Substitutions in a nanobody modelled against an M48 family metallopeptidase

The starting design was a 126-residue nanobody, modelled on a site of helices, strands and loops in an M48 family metallopeptidase from Gammaproteobacteria. All structures were computed, and every statement about binding rests on a predicted score for the interface, not on measurement. Residues are numbered sequentially along each chain, not by an antibody scheme.

Target sequence: MSGRVADYQSRMEVAPAGVKVQDLGYRWGSCGKGDWLYFHWKTILLPARIAEYVVVHEIAHLHEPHHTPAFWLRVERAMPDYYQRKTWLAEHGIDVEGI

Starting nanobody: QVQLQESGGGLVQAGGSLTLSCAVSGLTDLLILEGWFRQAPGKEREFVAAITVSDGDTYYTDSVKGRFTISRDNAKNTVFLQMNSLKPEDTAVYYCAAQFLVYNPRLRLRILETYWGQGTQVTVSS

The predicted pose of the binder on its target:
Amino acid sequence: MSGRVADYQSRMEVAPAGVKVQDLGYRWGSCGKGDWLYFHWKTILLPARIAEYVVVHEIAHLHEPHHTPAFWLRVERAMPDYYQRKTWLAEHGIDVEGI
Amino acid sequence: QVQLQESGGGLVQAGGSLTLSCAVSGLTDLLILEGWFRQAPGKEREFVAAITVSDGDTYYTDSVKGRFTISRDNAKNTVFLQMNSLKPEDTAVYYCAAQFLVYNPRLRLRILETYWGQGTQVTVSS
């Protein structure tokens, strides 16, 4: 009975103070002052699996502000296939930006 | 469960106007962005317009700038697309879209999730 409650306690998500959507120029997301997350309005144009990665990436910055090994371990823990999604975005993101 | 209901489509002569509306219901998550897309037969879906929920910032594809206006009634969670100076090239099925920050239990994190309406036909005759 208690084991399922303990599983939720191991969850690593830190709640952001707020979320905004705006024009972020060349970036798909940002973690700003006061634990605010920002997402480019064009994320609605991304494939769903890629948009998931953008969010996971920015939530990880609430814990790890820099792209250290600890940051990537956190991303991988949440999303084991993150590298494929990251690679897709690097290769195809500019096609979406051209809209 | 989130549901989007479009209305306002129809047949109109070139140069005419239509207003599309989209009511969003079933909300328990954070709605952050709403928009309109369109798809003509045999063509890919294309972006038309978007509006942010928090600030009301608007974005448009180039072919509709100056002719179309997206707006939102915050109290009713309803988004509108005012379409003026319509052209035969605007003929398409118009889809409402709404983007939420939604908890995903598989990932144990919140993600951006987009919901779509069923579409409303707009036909512009010459």

The nanobody's CDR3 lay across the target's helices, reaching from I44 to A78. CDR1 and CDR2 met the target strand around V21, while framework residues F37 and F47 covered target W41, I44 and L45. Each trial altered the best design so far, called the template. Substitutions always refer to the nanobody.

Trial 1 combined Y59→F + A97→D. In CDR2, Y59 had hydrogen-bonded to the backbone of target D23 and packed against W41; in CDR3, A97 had grazed target I44. The variant was far inferior by the score and was dropped. No reliable binding mode emerged. Removing a hydrogen-bonding hydroxyl or placing a charge near a nonpolar surface could have been responsible.

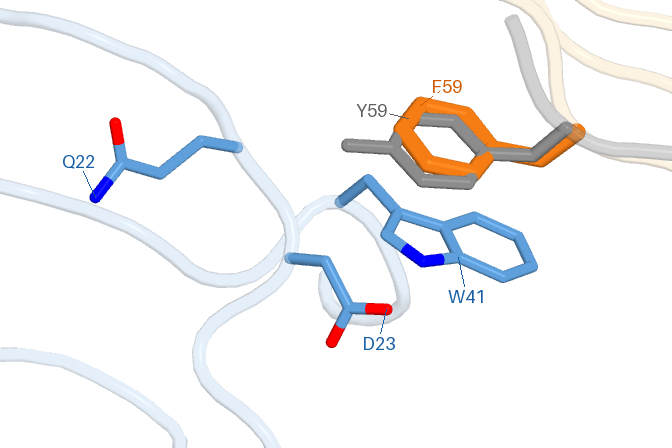
Y59→F beside target Q22, D23 and W41, with the old side chain gray, the new one orange and target residues blue. The close-ups each come from a single predicted structure, whose polar contacts are dashed; only those that persist from model to model count as bonds in the text.

Trial 2 made L109→R + T114→V in CDR3, where L109 had touched target E13, V56, I59 and A78, and T114 had touched I44. The pair was predicted to improve binding and became the template. R109 formed a salt bridge with target E52 and a hydrogen bond to the A78 backbone while still touching V56, although it approached the like-charged R85. V114 kept the I44 contact. Both the new polar bonds and the better nonpolar match to I44 may have helped.

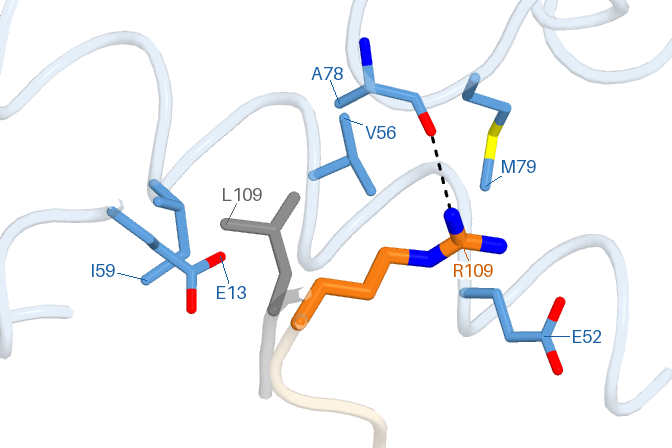
L109→R among target E13, E52, V56, I59, A78 and M79.

Trial 3 tested I32→V at a CDR1 position resting on target V21. This design was superior by the score and was carried forward. V32 touched the same residue, so the contacts did not explain the gain.

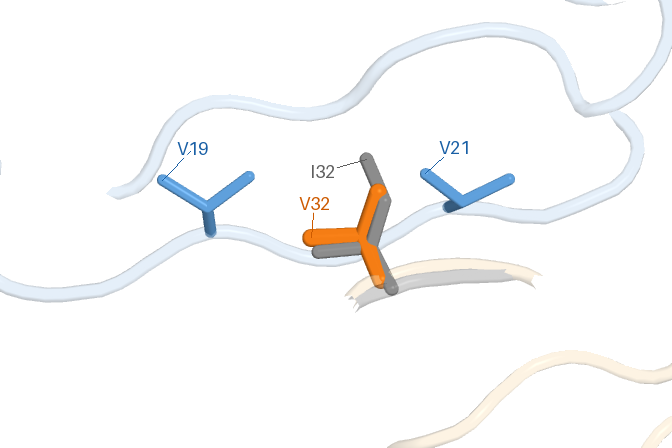
I32→V near target V19 and V21.

In trial 4, D55→F + Y59→E altered two CDR2 residues: D55, which had skimmed target K20 and Q22, and Y59, which lay against target D23 and W41. Predicted binding was severely impaired, and the template stayed. The nanobody adopted a different pose, with E59 meeting target V21 and the M1 backbone and F55 finding no stable partner. Loss of the aromatic ring against W41 may have dislodged it.

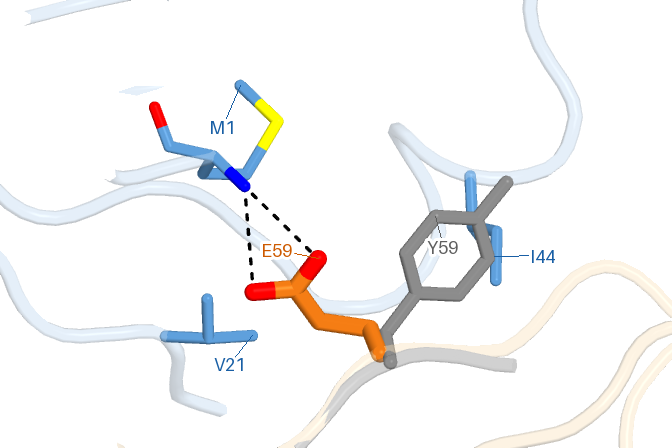
Y59→E near target M1, V21 and I44, with the old binder laid onto the new pose.

Trial 5 paired T52→W + Y59→S in CDR2, replacing contacts with target V21 and with D23 and W41, respectively. By the score the result was greatly inferior, and it was discarded. Its placement on the target was uncertain. Tryptophan may have been too bulky beside the strand, or serine too short to do the work of tyrosine.

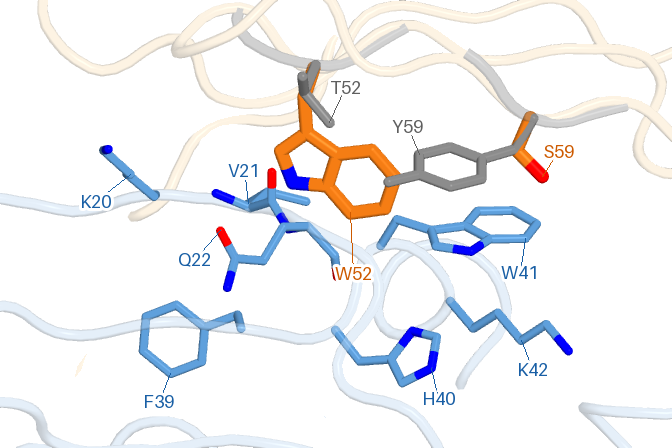
T52→W + Y59→S near target V21, Q22 and W41, with the variant laid onto the earlier design's pose.

Trial 6 shortened a CDR3 residue with L101→V; the leucine had bridged target V19 and V55. This single substitution was predicted to impair binding sharply and was not kept. V101 reached only V19, and the nanobody's R109 traded its bonds to target E52 and A78 for a salt bridge with E13. The position apparently needed enough length to span the gap between strand and helix.

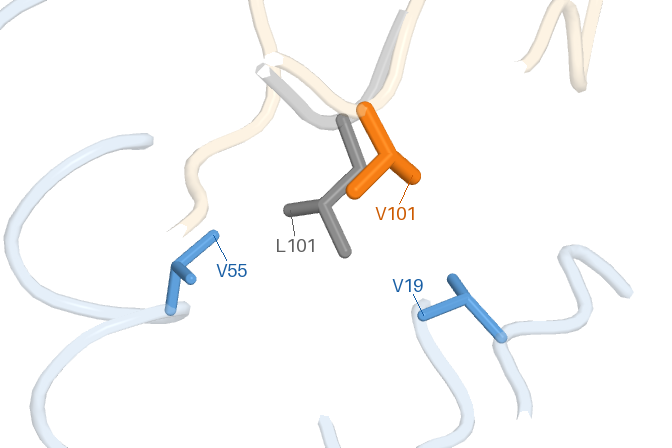
L101→V beside target V19 and V55.

Trial 7 introduced Y59→G + R108→S. Y59 had engaged target D23 and W41, whereas R108 in CDR3 had no persistent partner in the template. The variant was far inferior by the score and was set aside. It could not be placed reliably, more likely because of the missing tyrosine, since R108 had no steady contact to lose.

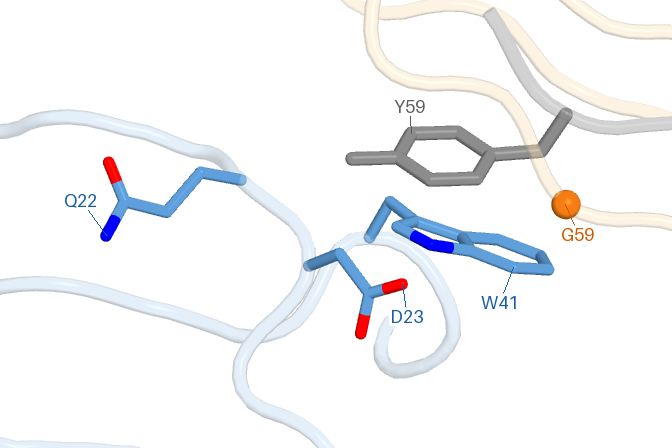
Y59→G near target Q22, D23 and W41.

Trial 8 combined D55→N + Y59→E, at the light contact with target K20 and Q22 and the closer one with D23 and W41. A large impairment of binding was predicted, leaving the template in place. No dependable pose was found. Glutamate offered no ring for W41 and may have been repelled by the acidic D23.

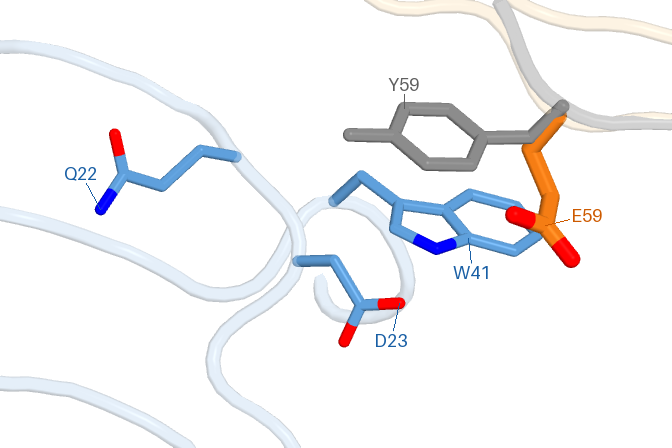
Y59→E near target Q22, D23 and W41, with the variant laid onto the earlier design's pose.

In trial 9, Q99→N removed one methylene from a CDR3 residue that had hydrogen-bonded to target T43 and packed against I44. The design proved much inferior by the score and was rejected. N99 still touched I44 but lost the hydrogen bond, suggesting that the shorter amide could not reach T43.

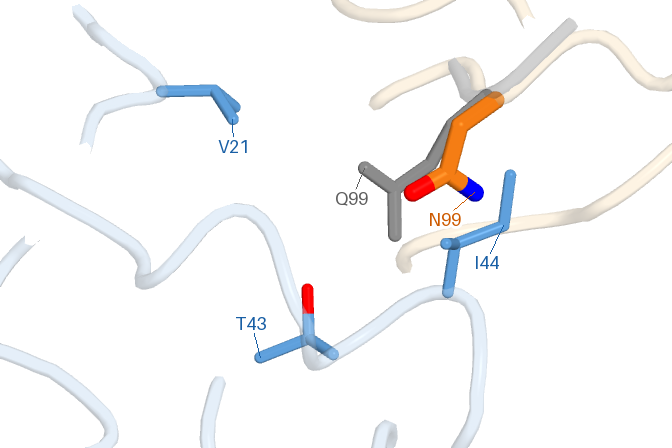
Q99→N beside target V21, T43 and I44.

Trial 10 made A50→L + L112→I. A50 in CDR2 had touched target W41, and L112 in CDR3 had nestled among target F39, T43 and V55. The pair was predicted to impair binding greatly and was dropped. L50 added a contact with I44, but I112 left F39 and T43 for A51, keeping V55, and the nanobody's R110 lost its salt bridge with target E13. Isoleucine's earlier branching may have fitted poorly, or L50 may have crowded the interface.

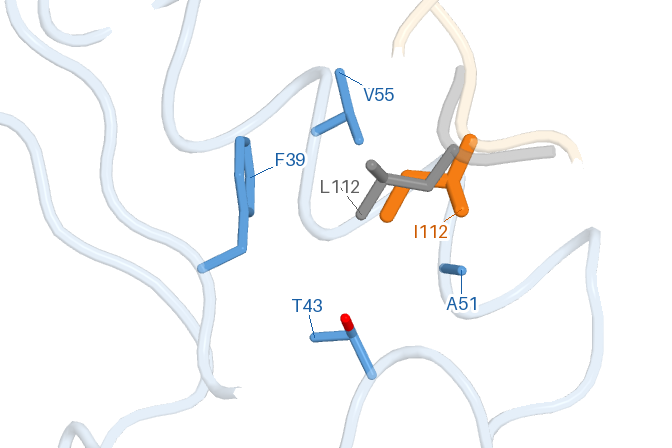
L112→I among target F39, T43, A51 and V55.

Trial 11 tested L30→M in CDR1, where the leucine had touched target V19. Predicted binding was essentially unchanged, and the template kept L30. Methionine made the same contact, so either nonpolar side chain seemed adequate.

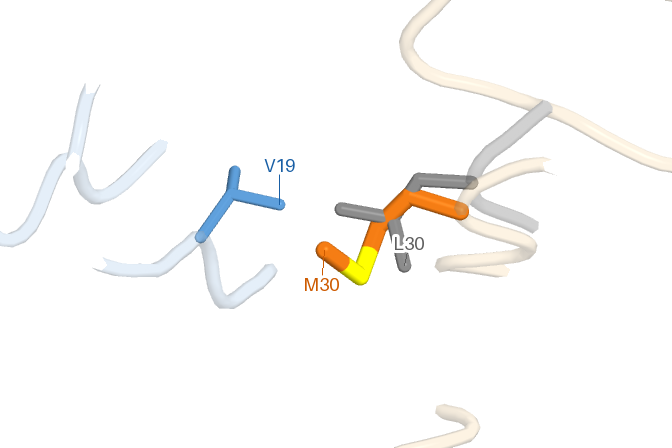
L30→M beside target V19.

Trial 12 joined L33→I + L112→G. L33 in CDR1 had lain against target V21 and I44, and L112 against target F39, T43 and V55. The variant was far inferior by the score and went no further. The model yielded no trustworthy pose. Glycine would have emptied the space leucine filled, although the reshaped residue 33 may also have contributed.

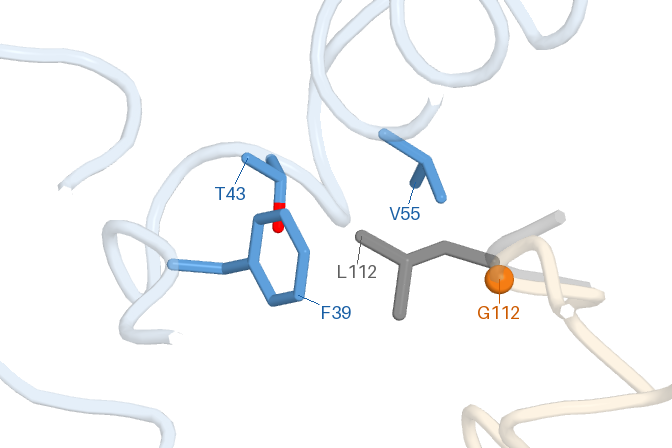
L112→G near target F39, T43 and V55, with the variant laid onto the earlier design's pose.

Trial 13 made R110→S + L112→A in CDR3. R110 had formed a salt bridge with target E13 and touched P16, while L112 had occupied the pocket beside target F39. Binding was predicted to be impaired, so the template stayed. The pose shifted: S110 had no lasting contact, A112 moved to target A51 and E52, and the nanobody's L33 and L101 lost target V21 and V19. The smaller side chains probably anchored the loop less well.

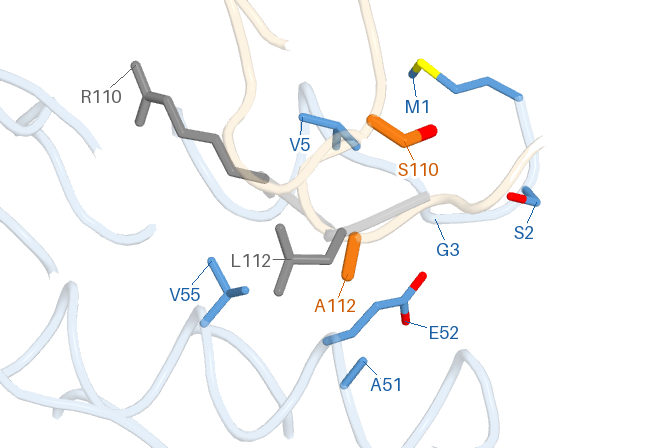
R110→S + L112→A near target M1, A51, E52 and V55.

Trial 14 introduced R110→F + V114→Y, replacing the contacts with target E13 and P16 and with target I44. The score placed this design far below the template, which was retained. F110 touched target A15, P16 and I59, and Y114 touched T43, I44 and A51 and hydrogen-bonded to the T43 backbone. These added contacts did not explain the decline; the lost salt bridge or strain from two large rings may have outweighed them.

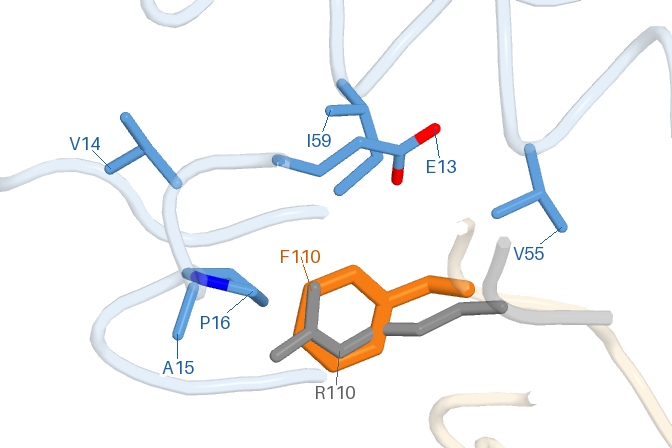
R110→F near target E13, A15, P16 and I59.

Trial 15 paired T52→N + A97→D, where T52 had packed against target V21 and A97 had brushed I44. It was predicted to impair binding heavily and was discarded. As in the earlier trial with D97, no reliable pose emerged, which cast suspicion on that charge, although asparagine may also have suited V21 poorly.

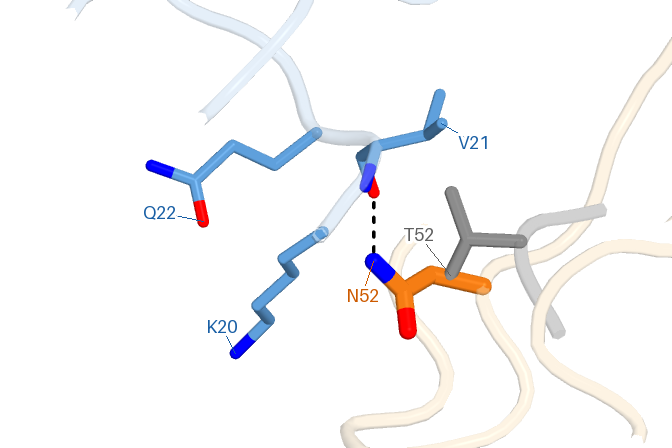
T52→N beside target K20, V21 and Q22.

Trial 16 combined D55→E + L101→F. D55 had only skimmed target K20 and Q22, and L101 had spanned target V19 and V55. The variant was superior by the score and became the template. E55 formed a salt bridge with K20, and F101 added target P16 and F39 to the leucine's contacts. The nanobody's S54 also met K20, while R110 lost its bridge to target E13. Longer reach at either position could account for the gain.

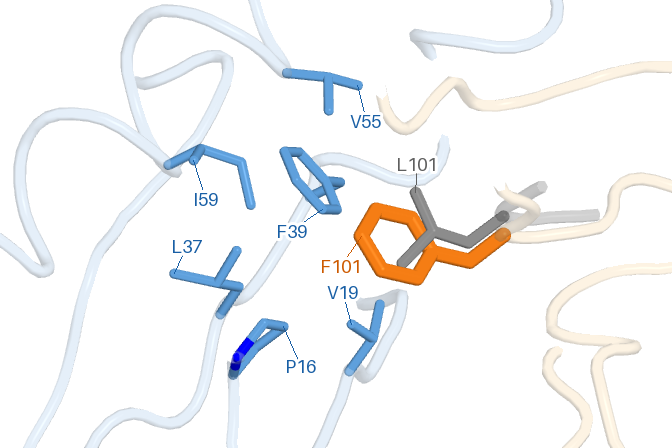
L101→F among target P16, V19, F39 and V55.

Trial 17 made Y59→F + F101→L, altering the contacts with target D23 and W41 and with target P16, V19, F39 and V55. The pair was predicted to impair binding and was not adopted. F59 kept its packing but lost the backbone hydrogen bond, and L101 touched only V19; either loss may have mattered. Because a pose survived with F59, D97 appeared the likelier cause of the collapse in trial 1.

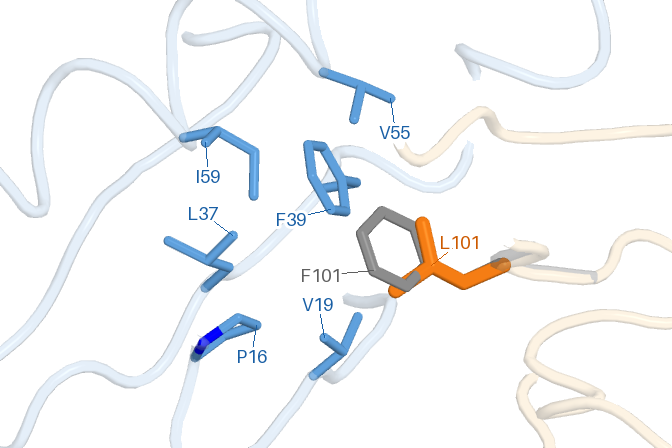
F101→L among target P16, V19, F39 and V55.

The best design came from trial 16 and carried I32→V + D55→E + L101→F + L109→R + T114→V. It was far superior to the start by the score, and its interface was predicted with confidence.

Final nanobody: QVQLQESGGGLVQAGGSLTLSCAVSGLTDLLVLEGWFRQAPGKEREFVAAITVSEGDTYYTDSVKGRFTISRDNAKNTVFLQMNSLKPEDTAVYYCAAQFFVYNPRLRRRILEVYWGQGTQVTVSS

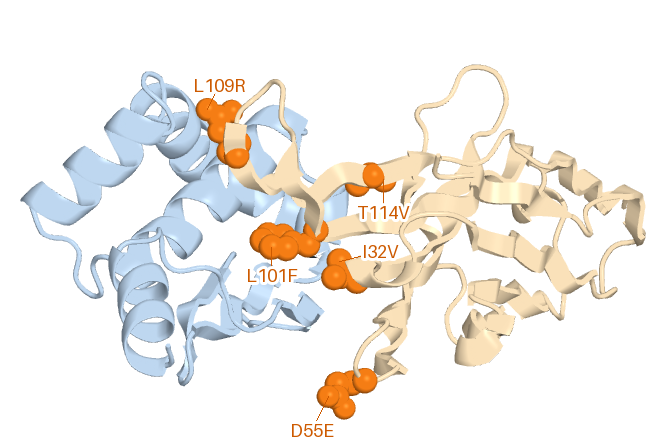
The final complex, with the target pale blue, the nanobody pale orange and side chains that differ from the start shown as orange spheres.

The predictions favored a largely nonpolar interface secured by a few well-placed polar bonds. In CDR3, they favored a large hydrophobic residue at 101 between target V19 and V55, leucine at 112 against target F39 and T43, and glutamine at 99 to reach T43. Tyrosine at 59 supplied both packing on target W41 and a bond to the D23 backbone. Valines at 32 and 114 suited target V21 and I44, while E55 paired with target K20 and R109 bonded to the target's A78 backbone. The predictions argued against shortening residues 99 or 101. They also disfavored replacing Y59 or L112 and placing aspartate at 97, although those substitutions were tested only in pairs.